Nanobody design against a TnsA endonuclease N-terminal domain protein

A helical phenylalanine, with other aromatic side chains and a polar loop nearby, marks the binding site on this target, a TnsA endonuclease N-terminal domain-containing protein from a Gammaproteobacteria bacterium. Nothing here was measured: the structures were predicted, and each outcome came from comparing modelled interfaces.

Target sequence: MASKFHQSFFHPNNPKKYVGKGSIKMRSSWETTFAMFCDNDPNVLEWASESIRIPYFNPLTRKKTTYVPDFLVRYKDARGKEVVELVEIKPYKQSVFEGRQNQKQKEVVAVNHAKWKAAQMFCKAKGIQFRVVTEKELYRK

Starting nanobody: QVQLVESGGGLVQAGGSLRLSCAASGFNVIYGILAWYRQAPGKEREWVAAILGNGGDTKYADSVKGRFTISRDNAKNTVYLQMNSLKPEDTAVYYCYVGFLLEYWGQGTQVTVSA

The predicted pose of the binder on its target:
């Protein structure tokens, strides 16, 4: 029985806005929805999927490896200012919500924190913004 | 330019029903995260419901589960919130939202539920 989200290829309606390379893979419905937003929204000027590689230390494997955030986006914010932002999408099913964390979930959280700390440092050095978009952030709007 | 216009609010007796509508222009509702929020007098705005615009998962705040349904109509480029079994504590201004990264908000529609 198939119960897993299938990876899909995204085909932009506005390919001039897309500045990444090669085919565009989507690994969740949240990522697909974000890509559709970027492609369709007039304030998004350029975007790329999986375009930046960031080295980090994985605390569980104790190895240096790379993290590839989901999107890089150049857009005009509500005040008309251009912003470049590196965006990580965390869908609801990968959150700690359900009131419990087992050992595997604690390990995922630890690895994610290491990745996001490395991404924050990378973005600060480049003068760009870093954002993790989660269901929790939606609740707090 | 993206615009969201809510309608369908009003005064209703407890136990009654209302359907809120949010008509979008400048954006295809299929291509966003669509949500409703509400703000009661003297309280912070709270999330009510969300749907992925591609017809994906829905999610509801615990206080409205089983009573409210979020949906969309692609042909009308409109998002709906069906509100059943309304309670006085549902009284608030209800706001339509489209986002992730860029956030678009409607002006709100008042819902008042009398005892």
């Amino acid at each position: 029985m198939a119960s897993k989200f299938h990876q899909s290829f995204f085909h932009p309606n506005n390919p001039k806005k897309y500045v990444g390379k090669g085919s565009i893979k989507m690994r969740s419905s949240w990522e697909t929805t974000f890509a559709m937003f970027c492609d369709n929204d007039p304030n998004v000027l350029e975007w790329a999927s999986e375009s930046i590689r960031i080295p980090y230390f994985n605390p569980l494997t104790r190895k240096k490896t790379t993290y590839v955030p989901d999107f890089l986006v150049r857009y005009k914010d509500a005040r008309g200012k251009e912003v470049v932002e590196l965006v990580e999408i965390k869908p609801y099913k990968q959150s700690v919500f359900e009131g419990r964390q087992n050992q595997k979930q604690k390990e995922v959280v630890a690895v994610n924190h290491a990745k996001w700390k490395a991404a924050q440092m990378f973005c600060k050095a480049k003068g760009i913004q870093f954002r993790v978009v989660t269901e929790k952030e939606l609740y707090r709007k | 330019q993206v615009q969201l216009v809510e309608s369908g609010g009003g005064l209703v007796q407890a136990g009654g029903s209302l359907r809120l509508s949010c008509a979008a222009s400048g954006f295809n509702v299929i291509y966003g995260i669509l949500a409703w929020y509400r703000q009661a007098p003297g309280k912070e705005r709270e999330w009510v419901a969300a749907i992925l615009g591609n017809g994906g998962d829905t999610k509801y705040a615990d206080s409205v589960k089983g009573r409210f349904t979020i949906s969309r109509d692609n042909a009308k480029n409109t998002v709906y919130l069906q509100m059943n079994s309304l309670k006085p504590e549902d009284t608030a201004v209800y706001y339509c939202y489209v986002g992730f990264l860029l956030e678009y908000w409607g002006q709100g529609t008042q819902v008042t539920v009398s005892a």

Residues are numbered sequentially along each chain, without an antibody numbering scheme. Every step mutated the best design so far and was compared with it.

Step 1 changed the binder's Gly26 to Pro in CDR1, and Phe100 to Arg and Leu102 to Arg in CDR3. Gly26 had no steady contact. Phe100 lay against the target's Trp30, Thr33, Phe34, Ile89 and Val133, and Leu102 against its Phe37, Asn43 and Tyr75. The modelled interaction got far weaker, with no reliable binding position. Putting charges on these largely hydrophobic surfaces was a plausible cause.

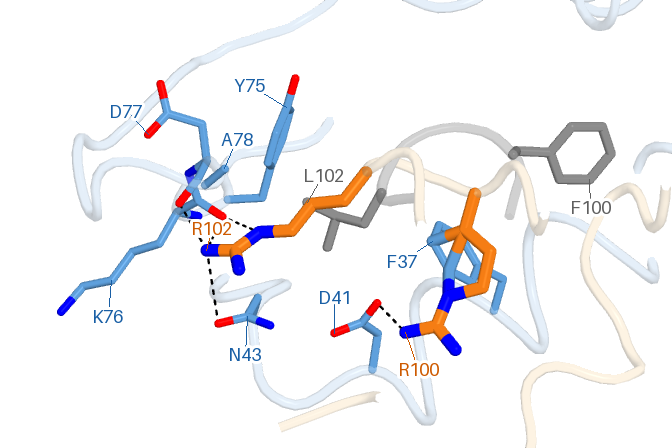
Leu102 to Arg and Phe100 to Arg, with old side chains gray, new ones orange and target residues, including Phe37, Asn43 and Tyr75, blue. Dashes in these pictures mark polar contacts in a single prediction; only those that persist from model to model count as bonds in the text.

Step 2 combined Gly99 to Trp with Phe100 to Met in CDR3. Gly99 had only grazed the target's Phe37, while Phe100 covered the patch around its Trp30 and Phe34. This was a much poorer predicted binder and could not be placed with confidence. A bulky, rigid indole may have distorted the loop, though neither mutation was tested alone.

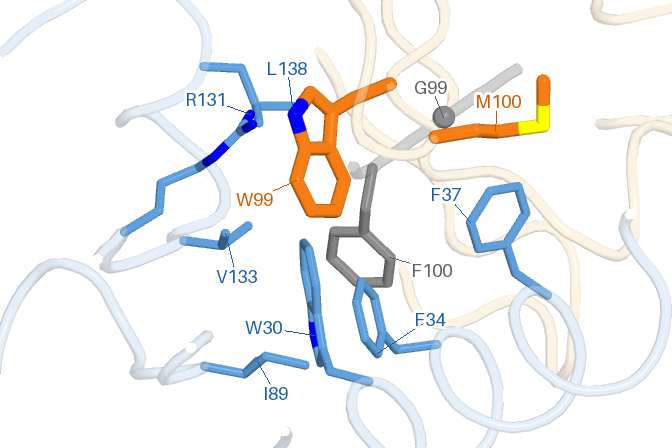
Phe100 to Met and Gly99 to Trp near the target's Trp30, Phe34 and Phe37.

Step 3 paired Gly99 to Ala with Leu101 to Tyr, replacing a leucine that rested on the target's Phe34, Val73 and Tyr75. The design ranked far worse and had no dependable pose. Burying a tyrosine hydroxyl there could have been costly, as could the change in loop flexibility.

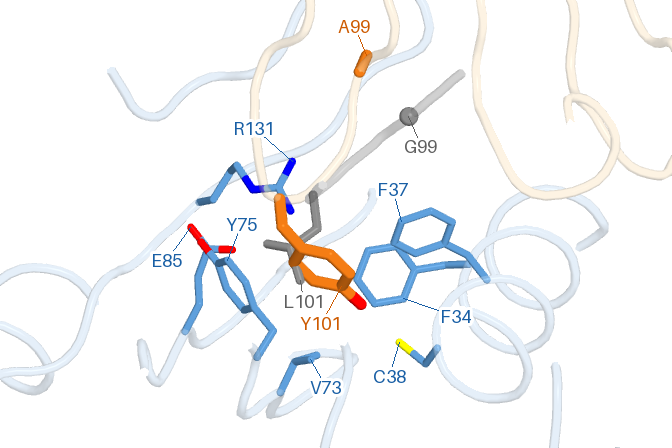
Leu101 to Tyr and Gly99 to Ala near the target's Phe34, Val73 and Tyr75.

Step 4 made Ile33 to Leu in CDR1 and Leu52 to Met in CDR2. Ile33 had touched the target's Trp30 and Leu138, and Leu52 its Ser29 and Trp30. The pair was predicted to be harmless but brought no gain, so the starting design stayed. Leu33 kept Leu138 and Met52 kept Trp30, suggesting that similar hydrophobic side chains could do much the same job.

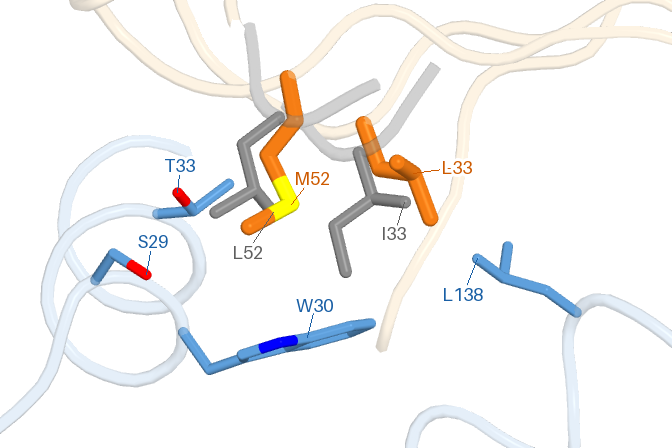
Leu52 to Met and Ile33 to Leu beside the target's Ser29, Trp30 and Leu138.

Step 5 introduced Ile33 to Tyr, Thr58 to Ala and Leu102 to Lys. Thr58, in CDR2, had no regular partner, whereas Ile33 met the target's Trp30 and Leu138, and Leu102 its Phe37, Asn43 and Tyr75. The set was expected to reduce affinity, and the pose was uncertain. Crowding at position 33 or charge at 102 might have been responsible.

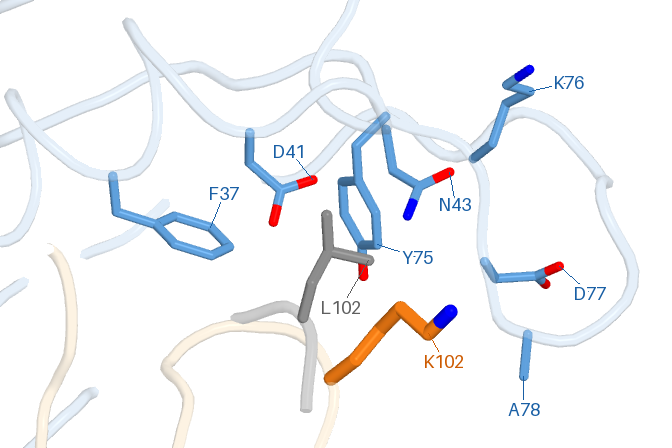
Leu102 to Lys near the target's Phe37, Asn43 and Tyr75.

Step 6 changed Gly26 to Phe and Tyr31 to Ser in CDR1. The glycine had no steady partner, and the tyrosine leaned on the target's Met36 and Asn40. The modelled interaction got stronger, and both mutations were carried forward. Ser31 kept Met36 and Phe26 brushed Pro42. The binder's Val2, Phe27 and Leu101 also gained contacts with the target's Pro42, Asp41 and Phe37, respectively, so the benefit may have come from a closer overall fit.

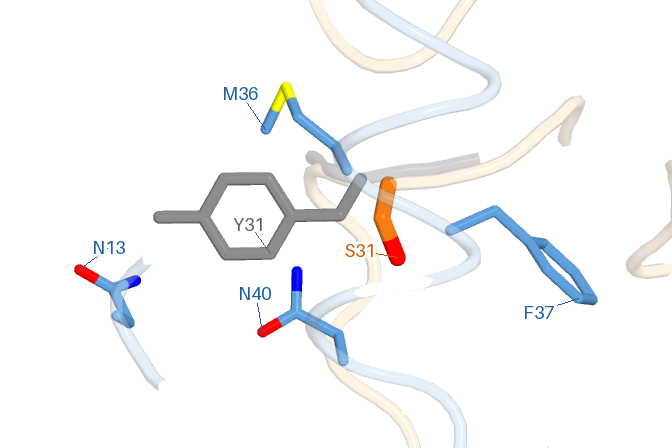
Tyr31 to Ser beside the target's Met36, Phe37 and Asn40.

Step 7 tested Leu101 to Phe alone. The leucine sat among the target's Phe34, Phe37, Val73 and Tyr75, with a backbone hydrogen bond to Arg131. The design ranked about the same and was not kept. The ring preserved those contacts and reached the target's Glu85 and Val87, but the binder's Leu52 left the target's Ser29 and Thr33, perhaps offsetting the gain.

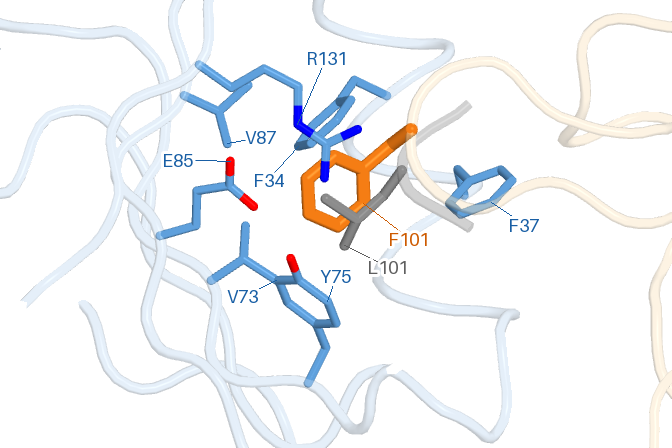
Leu101 to Phe among the target's Phe34, Phe37, Val73, Tyr75 and Val87.

Step 8 combined Leu101 to Phe, in that same pocket, with Phe100 to Leu. Phe100 had spanned the target's Trp30, Thr33, Phe34, Phe37, Ile89 and Val133. The result was a better predicted binder, and both mutations were kept. Leu100 retained Trp30 and Val133 and added Glu137 and Leu138, Phe101 reached Val87, and the binder's Lys59 formed a salt bridge with the target's Glu135. Since Phe101 alone had been neutral, Leu100 apparently made the difference, perhaps by fitting better beside the new ring.

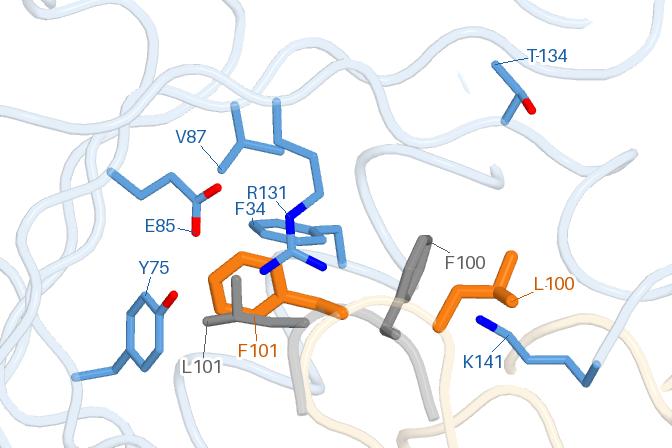
Leu101 to Phe and Phe100 to Leu near the target's Phe34, Tyr75, Val87 and Arg131.

Step 9 made Phe27 to Met, Ile30 to Arg and Ser31 to Tyr in CDR1. Phe27 had touched the target's Phe37. Ile30 and Ser31 both met its Met36, and Ser31 shared a backbone hydrogen bond with Phe37. The combination was predicted to be helpful and became the best design so far. The restored Tyr31 lay on Met36 and Asn40, Met27 skimmed Pro42, and Arg30 had no steady partner. These contacts did not clearly explain the gain.

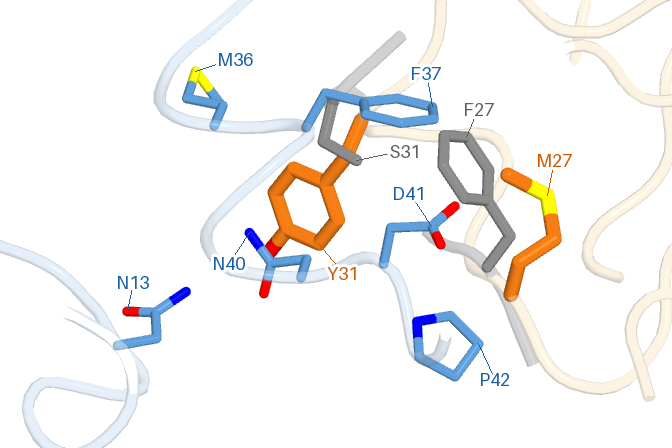
Ser31 to Tyr and Phe27 to Met near the target's Met36, Phe37, Asn40 and Pro42.

Step 10 changed Gly99 to Ser and Phe101 to Leu. Gly99 still grazed the target's Phe37, and Phe101 filled the pocket formed by its Phe34, Val73, Tyr75 and Val87. The design ranked far worse, without a trustworthy pose. Leucine had served at 101 before, so suspicion fell on the serine or on having leucines at both 100 and 101.

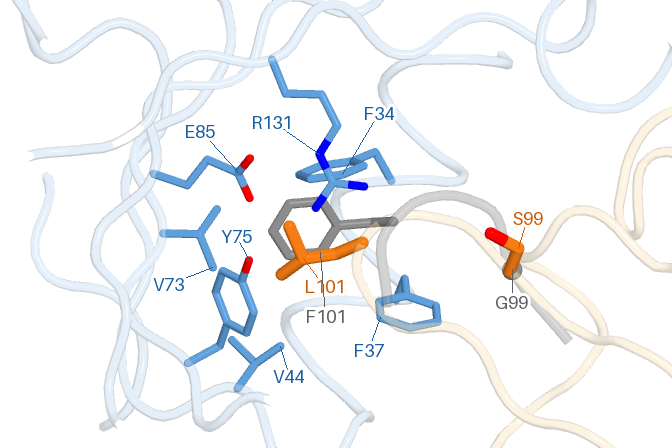
Phe101 to Leu and Gly99 to Ser near the target's Phe34, Phe37, Val73 and Tyr75.

Step 11 tested Glu103 to Ser, at a CDR3 residue that formed a salt bridge with the target's C-terminal Lys141. The mutation was predicted to be very harmful. Serine made no lasting contact, and the binder's framework Arg45 lost its hydrogen bond to the Lys141 backbone. The charge pair had probably helped hold the target's tail against the nanobody.

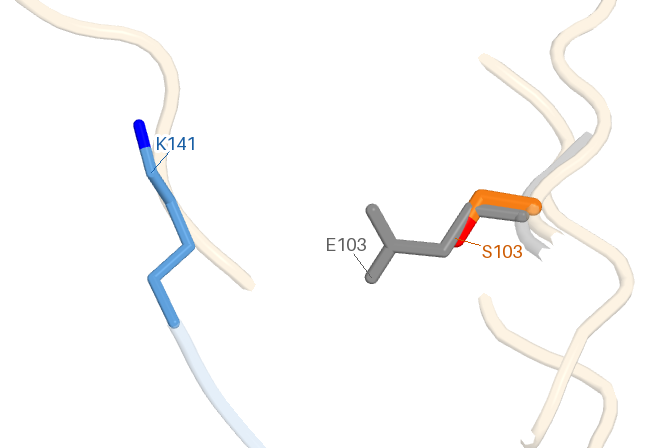
Glu103 to Ser beside the target's Lys141.

Step 12 changed Leu102 to Met, where leucine met the target's Phe37, Asn43 and Tyr75. The modelled interaction got much weaker. Methionine kept both aromatic partners but lost Asn43, and the binder's Ile33 and Tyr97 slipped off the target's Thr33 and Leu138. Leucine's branched shape seemed to matter, beyond its hydrophobicity.

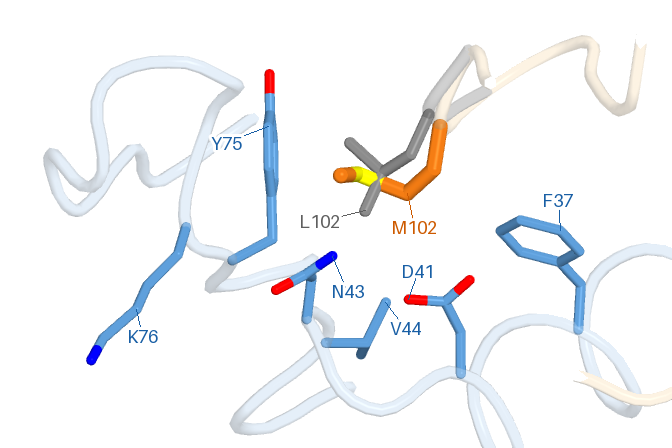
Leu102 to Met beside the target's Phe37, Asn43 and Tyr75.

Step 13 brought together Gly99 to Arg, Leu102 to Tyr and Tyr104 to Phe. Gly99 and Leu102 bordered the target's Phe37, and Tyr104 hydrogen bonded to its Asp41 and Asn43. This was a far poorer predicted binder with no convincing placement. Phenylalanine lacked the hydroxyl for such bonds, and a ring at 102 may have fitted badly, but the effects could not be separated.

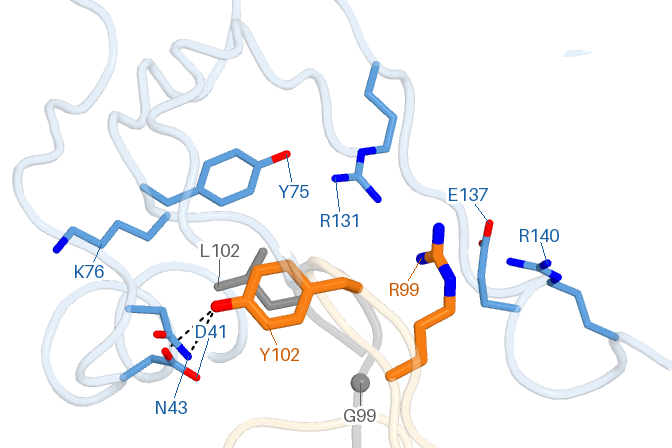
Leu102 to Tyr and Gly99 to Arg near the target's Asn43, Tyr75, Arg131 and Glu137.

Step 14 made Glu103 to Leu, at the partner of the target's Lys141. It was expected to reduce affinity sharply, and no clear pose emerged. Together with the serine result, this suggested that the position needed its negative charge.

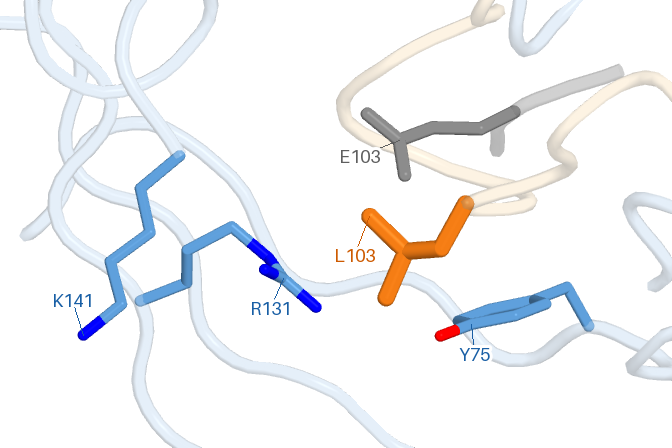
Glu103 to Leu near the target's Tyr75, Arg131 and Lys141.

Step 15 tested Gly99 to Arg alone, replacing the glycine's faint contact with the target's Phe37. The mutation was expected to enhance affinity and was kept. Arg99 lay against Phe37 and hydrogen bonded to the backbone of the target's Glu137, despite coming near its like-charged Arg131. The pose shifted: the binder's Ile33 left the target's Trp30 and Thr33 for Phe37 and Tyr139, and Leu52 also reached Tyr139. A long side chain with a hydrogen-bonding tip probably suited this arrangement, and the loss in step 13 now pointed to the accompanying mutations.

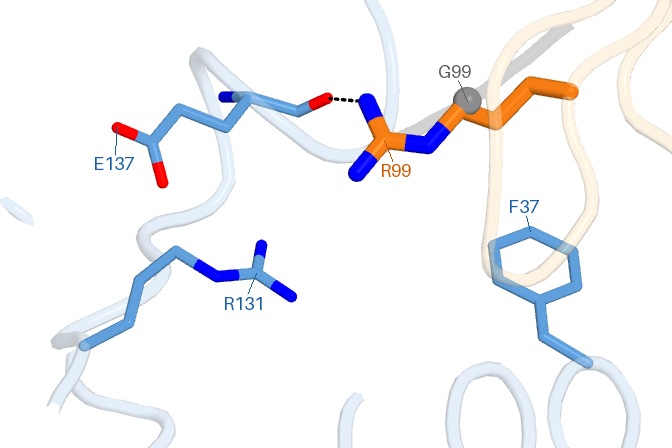
Gly99 to Arg among the target's Phe37, Arg131 and Glu137.

Step 16 combined Ile33 to Tyr, Arg99 to Gly and Phe101 to Leu. Ile33 had touched the target's Phe37, Leu138 and Tyr139, and Arg99 its Phe37 and Glu137. Phe101 was enclosed by its Phe34, Phe37, Cys38, Asp41, Val44, Val73 and Tyr75. The design ranked far worse and had no reliable pose, probably because several supports of the shifted interface changed at once.

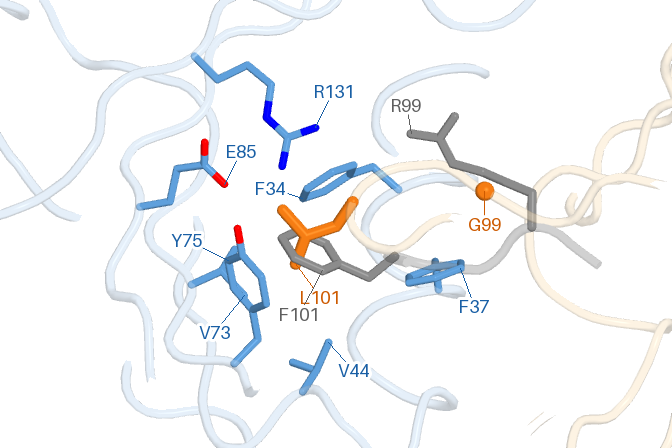
Phe101 to Leu and Arg99 to Gly near the target's Phe34, Phe37, Val44 and Tyr75.

The best design overall came from step 15. It ranked far better than the start, had a confidently predicted interface, and carried Gly26 to Phe, Phe27 to Met, Ile30 to Arg, Gly99 to Arg, Phe100 to Leu and Leu101 to Phe.

Final nanobody: QVQLVESGGGLVQAGGSLRLSCAASFMNVRYGILAWYRQAPGKEREWVAAILGNGGDTKYADSVKGRFTISRDNAKNTVYLQMNSLKPEDTAVYYCYVRLFLEYWGQGTQVTVSA

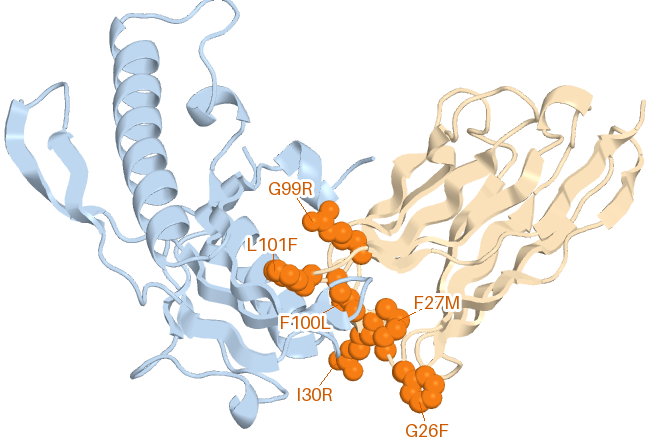
The final complex, with the target pale blue, the binder pale orange and side chains that differ from the start as orange spheres.

Against this target, the predictions favored an interface carried by CDR3. They favored arginine at binder position 99, reaching the target's Phe37 and Glu137 backbone, and leucine at 100 paired with phenylalanine at 101, whose ring filled the hydrophobic pocket around the target's Phe34, Val73 and Tyr75. Leucine at 102 and a hydrogen-bonding tyrosine at 104 suited the target's Asp41 and Asn43 loop. Outside CDR3, the best model had medium-sized aliphatic residues at 33 and 52 against the target's Tyr139, and Tyr31 on its Met36 and Asn40.

The predictions argued against replacing the binder's Leu102, even with methionine, and against removing the charge of Glu103, although the latter was tested before the pose shifted and its salt bridge was absent from the final model. Tyrosine at 33 or 101, arginine at 100, and tryptophan, alanine or serine at 99 appeared only in combinations that ranked worse, so the case against each was weaker.